Engineer: The target is the crossover junction endodeoxyribonuclease RuvC from the Patescibacteria group.

Target sequence: MRILAIDPGYERLGIAILEKNPGDKKETLLYSDCFKTSAKLAFVTRLSQIGKELERLIDEYQPKALAIETLFFTNNQKTAMCVSEARGVIIYTMASRGLSVHEYNPLQIKIAVTGHGKSDKKQVIAMVPRLIDIKKEIAHDDEYDAIAIGLTCMASEYRKIT

Starting minibinder: MDLKILFEYIDRIFKGVMEMKYDPSTDRIRIRLPLFGMEVVLDREPGDRLKATLTGKNGEKKEFYAKIENNSLEEIHEDISEEIMRLA

Predicted structure:
């Protein structure tokens, strides 16, 4: 089973691709990145770039499922609308390619990754390298967050498939 | 209070990201921790006490005790989570 996990954001997308096959003890991290678009571009162009990047990753890695974090609305209404529109592009791109879509809220992610619903972001990030081998240096928390979303999806869905 | 009520409360909190089973014949809750390869077993003890047994990936066992009260459940959950992170 191979999944594509996304931490949706306004300026940055955390992206991770995880795999766990029958007989594996742990998930394997096949790909991770913090995908950015230029703030100088029109938002519609940035959405198109997001869609194209995701299509490239689907073609290269052929994942079966999308794992994505639920959207929380904050006091910054403009940012929330931009993230919601980006989520629309992400979900459409994946669903139109035949991927199943699975959404997780922060409580589910914290519980799955740390065993504790009141864990903070620092504790979640600290647990990720203990749960999956990471062979690169990660500079952005968004990338760790995407891996954590992917691990949560594996905890929830892998056993239902196998 | 039997552990069925506690099971329903915990099941609502975990929202399907952990495998949980309640056995009414033994009044026991089993919680599997998929990412850790660990298990927590909750048993009722005399005096309205809750016993939680964490079994680690390599068979390590540690026991935790709390009174069956909402606030005490949070403290035992935190202690269990710390041990999970230590063993992971």

Analyst: Every structure and outcome here is a model's prediction, untested by experiment.

Engineer: The first round is F36→L/A88→S. Binder loop residue F36 packs against target V113, T114, M127 and L131, while A88 has a backbone hydrogen bond to target R130. Is this variant worth pursuing?

Analyst: No, it is predicted to bind worse. The model cannot place the binder reliably, so there are no new contacts to read, and neither swap can be singled out.

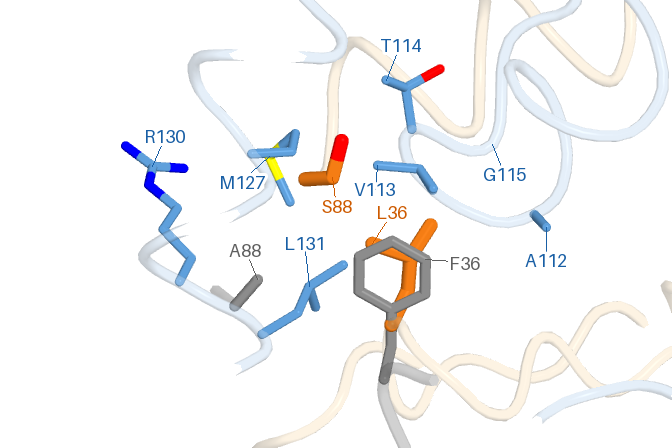
F36→L/A88→S near target V113, T114, M127, R130 and L131, with old side chains gray, new ones orange and target residues blue. Here and below, any dashes link polar atoms that lie close in one sampled model; the text counts only contacts that most of the models share.

Engineer: In the binder's second helix, M85 rests on target M127 and has a backbone hydrogen bond to R130. Would M85→Q make the complex more or less stable?

Analyst: More stable, by prediction. Glutamine keeps both contacts and adds a hydrogen bond to the backbone of target T114, probably because it offers similar reach with a polar tip. This becomes the parent, the design we build on.

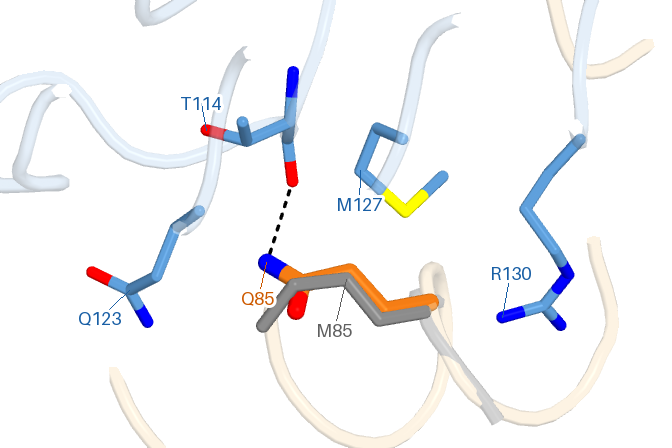
M85→Q with target T114, Q123, M127 and R130.

Engineer: Binder loop residue G16 hydrogen-bonds through its backbone to target S156. Tell me what G16→A does to affinity.

Analyst: It lowers predicted affinity, so the parent stays. The bond survives, leaving the contacts uninformative. The loop may need a backbone shape that glycine adopts more easily.

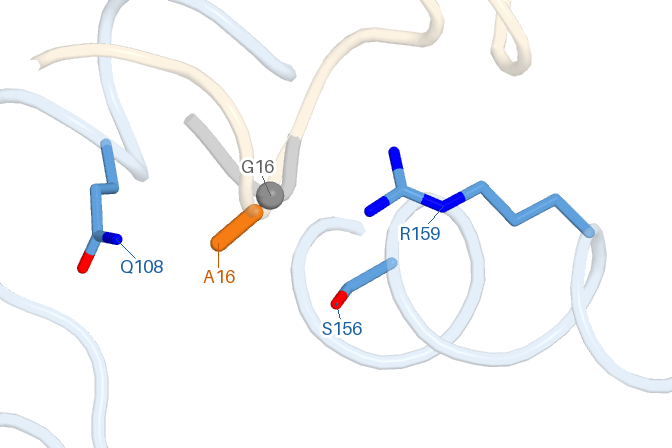
G16→A with target Q108, S156 and R159.

Engineer: F14, in the binder's first helix, lies against target I111. Verdict on F14→A?

Analyst: Computed to be beneficial, and carried forward. Alanine only grazes target Q108 and I111, but binder K15 gains a backbone hydrogen bond to Q108. Removing the ring may let the adjoining loop settle against the target.

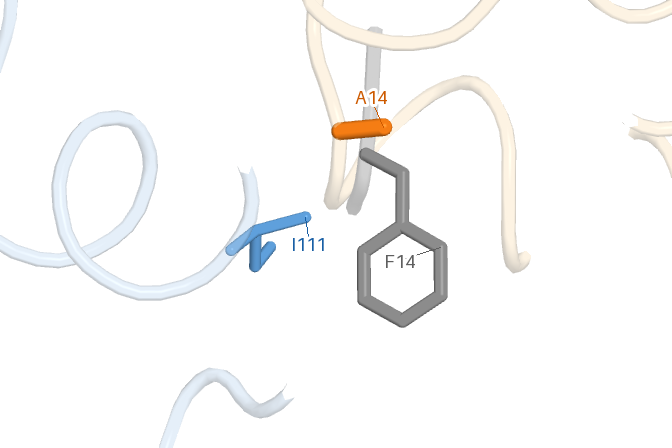
F14→A beside target I111.

Engineer: Binder loop residue L35 nestles among target A112, V113, L131, L151 and A155. Is L35→P worth pursuing?

Analyst: No, predicted binding is far worse, with no dependable docking position. That hydrophobic pocket probably needs leucine's shape, and proline both reaches less far and constrains the backbone.

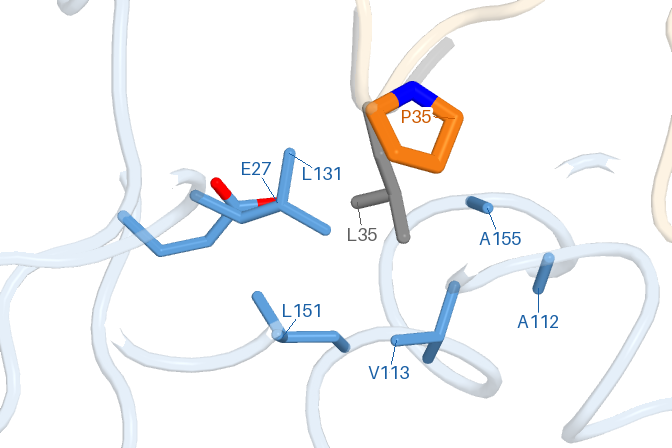
L35→P with target E27, A112, V113, L131, L151 and A155.

Engineer: Binder K15 packs against target Q108 and bonds to it through the backbone. F36 still meets target V113, T114, M127 and L131. Would K15→G/F36→L give a more or less stable complex?

Analyst: More stable in the model, making it the parent. G15 just brushes target Q108 and S156, and L36 keeps only T114. The binder's second helix changes partners: H77 releases target G115 and H116, E78 trades H116 for a salt bridge with K118, and E82 picks up H116. That rearrangement may help, though neither swap can claim it alone. F36→L was also in the first round, so its effect evidently needs judging in context.

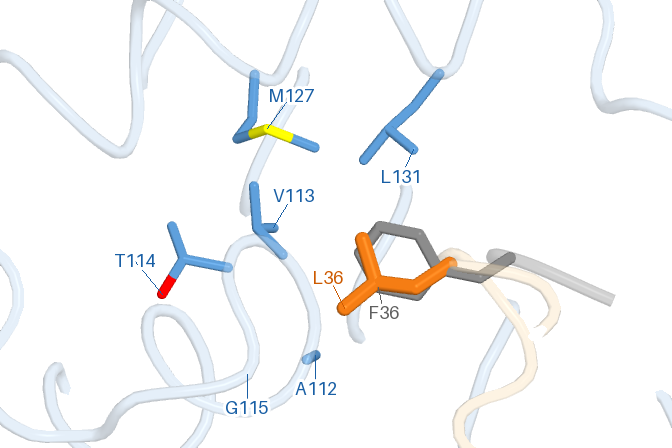
F36→L with target A112, V113, T114, G115, M127 and L131.

Engineer: T26 sits in a binder loop with no lasting target contact. What does T26→K do to affinity?

Analyst: Predicted affinity is about unchanged, and the parent stays. Lysine finds no steady partner either. Binder L36 loses its contact with target T114, apparently at little cost.

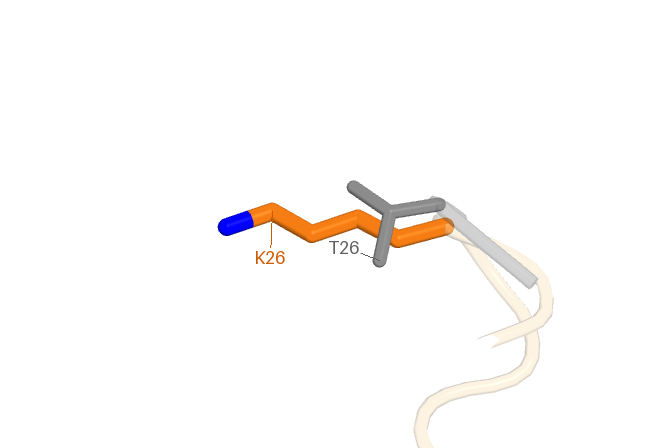
T26→K, with no target residue close enough to draw.

Engineer: Binder loop residue M18 leans on target I111, and E78 packs against target K118 in a salt bridge. Verdict on M18→L/E78→D?

Analyst: Beneficial in the prediction, so both go into the parent. L18 keeps I111, and the shorter D78 keeps both interactions with K118. The backbones of binder L18 and G16 gain hydrogen bonds to target R159. A better anchored loop could explain the gain, but the swaps aren't separated.

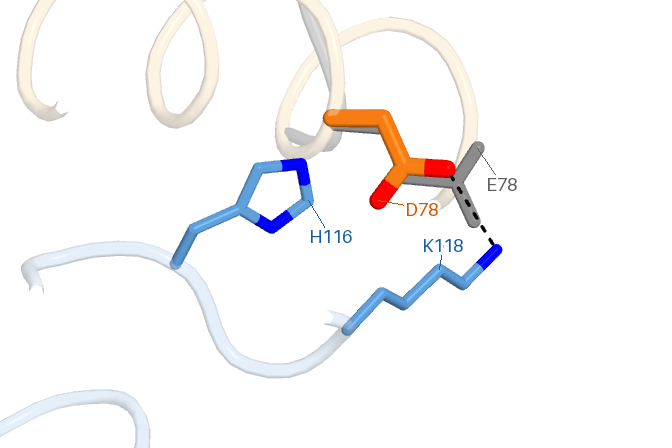
E78→D with target H116 and K118.

Engineer: Binder G15 now has a backbone hydrogen bond to target Q108, and S81, in the second helix, rests on target H116. Is G15→H/S81→H worth pursuing?

Analyst: No, it is expected to bind far worse. The histidines keep those contacts, and H15 also packs against Q108. However, binder A14 loses its bond to Q108, and D78 loses target K118. Either ring might push the binder out of place, and new contacts from its tail to target M127 and R130 don't compensate.

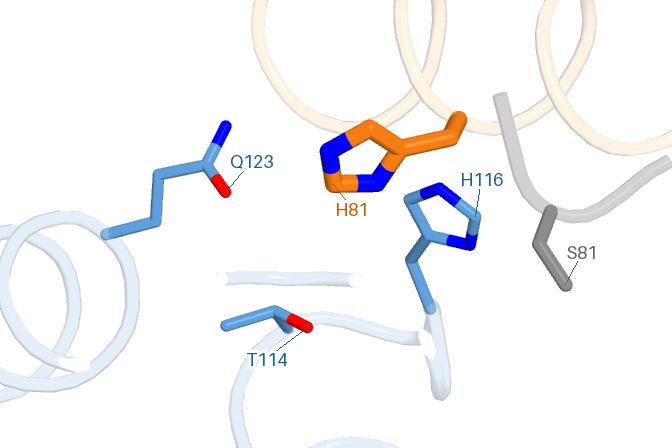
S81→H with target T114, H116 and Q123, the old binder overlaid on the new pose.

Engineer: L33, on the binder's second strand, only skims target I111 and G115. With L33→H, is the complex more or less stable?

Analyst: About equally stable, as modelled, so the parent stands. Histidine is just as peripheral, which probably explains the tolerance, although binder V17 loses target T152 and binder I84 loses target G115.

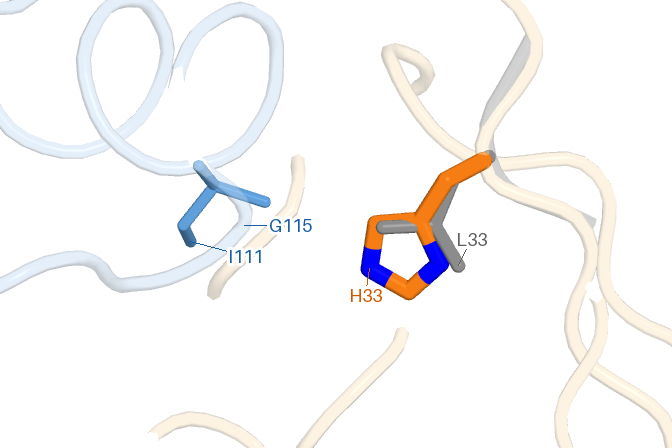
L33→H with target I111 and G115.

Engineer: Binder loop residue P34 sits against target A155. Tell me what P34→S does to affinity.

Analyst: It sharply lowers predicted affinity, and no convincing bound arrangement emerges. Besides offering a nonpolar surface, proline may hold the loop so that neighboring L35 points into its pocket.

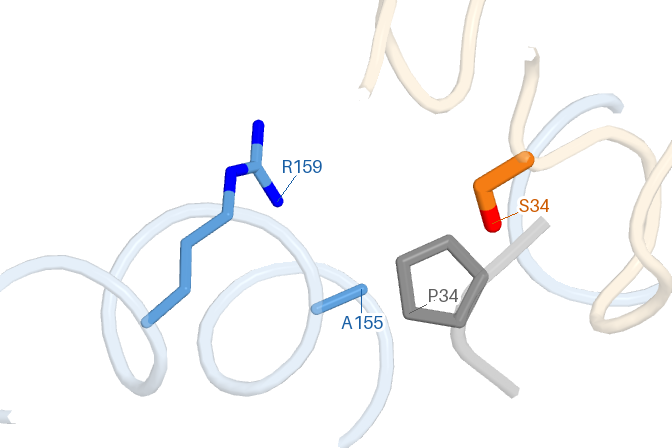
P34→S with target A155 and R159, the variant overlaid on the earlier design's pose.

Engineer: Binder G16 has backbone hydrogen bonds to target S156 and R159. L18 has one to R159 and packs against target I111. Verdict on G16→A/L18→K?

Analyst: Strongly detrimental in the model. S156 and I111 stay engaged, but both bonds to R159 disappear. Binder V17 loses target Y104 and T152, and A14 trades its Q108 bond for contact with I111. G16→A was already unfavorable alone, and lysine's positive charge near R159 may add to the damage.

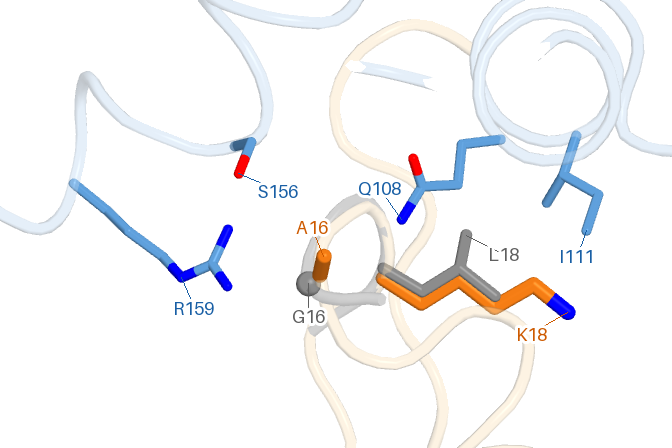
G16→A/L18→K with target Q108, I111, S156 and R159.

Engineer: I84, in the binder's second helix, lies against target G115. Is I84→Y worth pursuing?

Analyst: No, predicted binding is worse. Tyrosine keeps that contact, binder D78 gains target H116, and binder S81 bonds to the G115 backbone. Those gains don't explain the decline, though the ring may fit awkwardly against the target's loop.

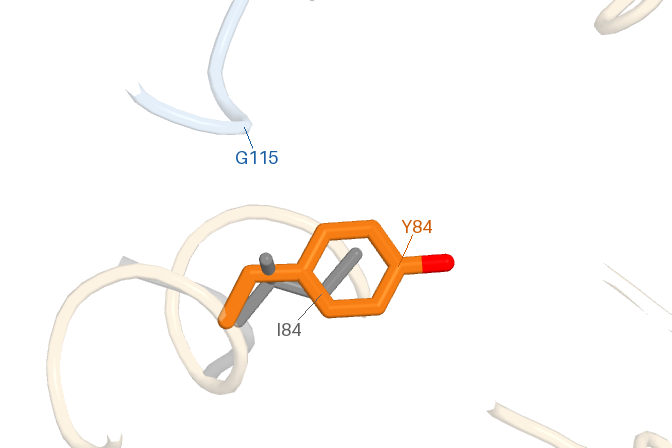
I84→Y beside target G115.

Engineer: Binder A14 hydrogen-bonds through its backbone to target Q108. Would A14→I make the complex more or less stable?

Analyst: Much less stable, by prediction. Isoleucine packs against target L107 and I111, but the Q108 bond goes. Binder V17 loses I111, and the second helix gains hydrogen bonds to target T114 and H116 while losing packing on H116 and K118. With alanine ahead of both phenylalanine and isoleucine, bulk here seems to interfere with the loop's seating.

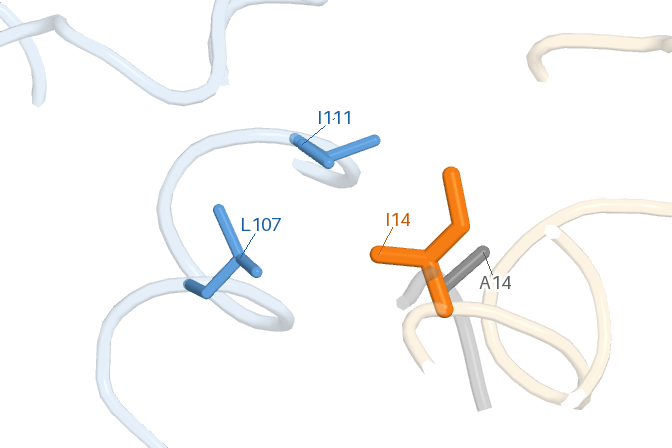
A14→I with target L107 and I111.

Engineer: E74, in the binder's second helix, forms a salt bridge with target K118. What does E74→L do to affinity?

Analyst: It lowers computed affinity greatly. Leucine hardly reaches K118 and cannot pair with its charge, which is the likely cause. Binder D78 also stops packing there and A14 loses its target Q108 bond, while new contacts with target T114 and M127 don't make up for it.

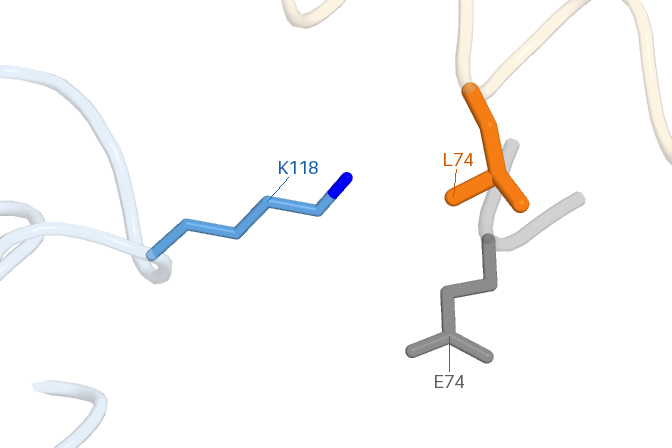
E74→L beside target K118, the old binder overlaid on the new pose.

Engineer: Binder L35 still occupies the pocket of target A112, V113, L131, L151 and A155. Verdict on L35→Y?

Analyst: Predicted to be highly detrimental. Tyrosine hydrogen-bonds to target E27 and the L151 backbone, but gives up A112 and V113. Binder P34 picks up A112, while A14 loses target Q108 and V17 loses T152. Taken with the proline result, this suggests that a close aliphatic fit matters more than extra hydrogen bonds.

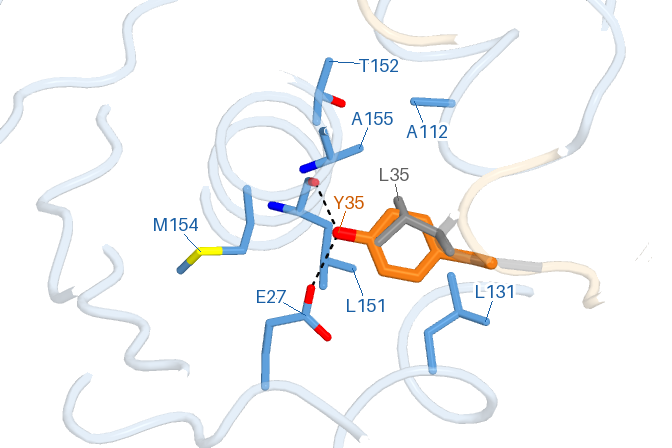
L35→Y with target E27, A112, L131, L151, T152, M154 and A155.

Engineer: Binder loop residue V17 packs among target Y104, I111, A112 and T152, and Q85 now rests on target H116. Is V17→Y/Q85→R worth pursuing?

Analyst: No, binding is expected to be far worse, and the model settles on no trustworthy placement. Tyrosine could overfill valine's niche, or arginine could be repelled by this basic part of the target. The pair doesn't tell us which.

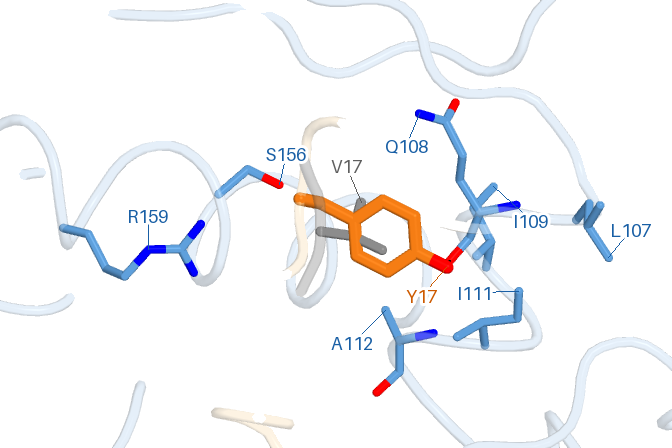
V17→Y with target L107, Q108, I109, I111, A112, S156 and R159.

Engineer: E69, in a binder loop, has no persistent target contact. With E69→L, is the complex more or less stable?

Analyst: Much less stable in the prediction. Leucine has no steady partner either, yet binder A14 loses its target Q108 bond, V17 loses T152 and D78 stops packing on K118, while A88 gains M127. The cause looks indirect, perhaps a change in the binder's own shape or charge.

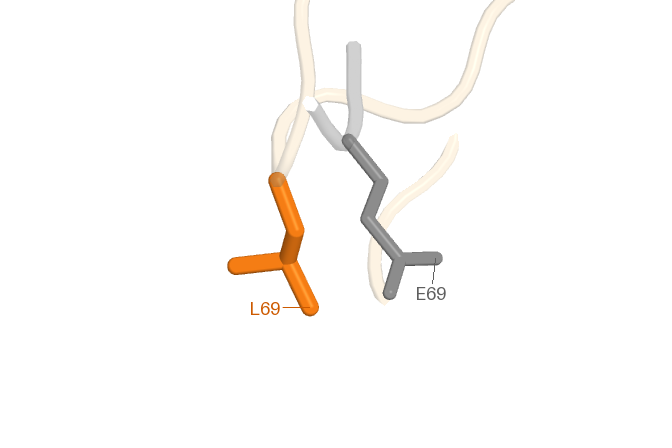
E69→L, with no target residue close enough to draw.

Engineer: Which design comes out best overall?

Analyst: The parent from the M18→L/E78→D round, carrying F14→A/K15→G/M18→L/F36→L/E78→D/M85→Q. It is predicted to bind far better than the starting design, with a confidently modelled interface.

Its sequence: MDLKILFEYIDRIAGGVLEMKYDPSTDRIRIRLPLLGMEVVLDREPGDRLKATLTGKNGEKKEFYAKIENNSLEEIHDDISEEIQRLA

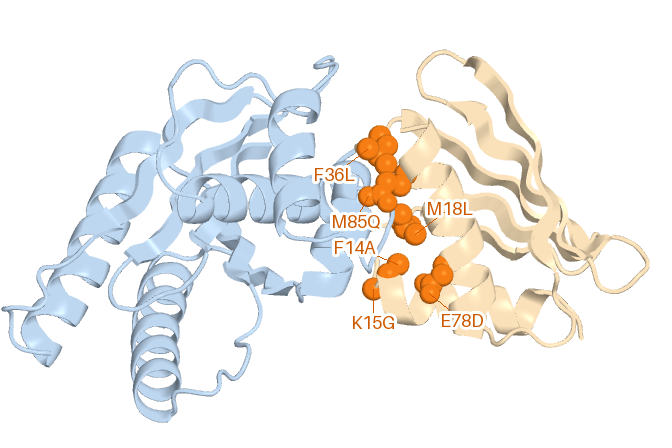
The final complex, with the target pale blue, the binder pale orange and side chains that differ from the start as orange spheres.

Engineer: What does this target want from a binder?

Analyst: The predictions favor three anchors. One is leucine at binder position 35, filling the target pocket of A112, V113, L131, L151 and A155, with proline at 34.

Another is a compact stretch from binder A14 to L18, whose backbone bonds to target Q108, S156 and R159. Alanine suits 14 and glycine suits 16. G15, the snugly packed V17 and L18 fit the picture too, though they were only varied in pairs.

The third is the binder's second helix, with acidic side chains at 74 and 78 facing target K118, S81 and I84 against target H116 and G115, and glutamine preferred over methionine at 85.

Binder positions 26 and 33 tolerate the swaps tried. The predictions argue against bulk at 14, aromatic rings at 35 or 84, replacing G16 or P34, and exchanging E74 or even the noncontacting E69 for leucine. Throughout, they favor a close fit that preserves these anchors over larger side chains that add contacts.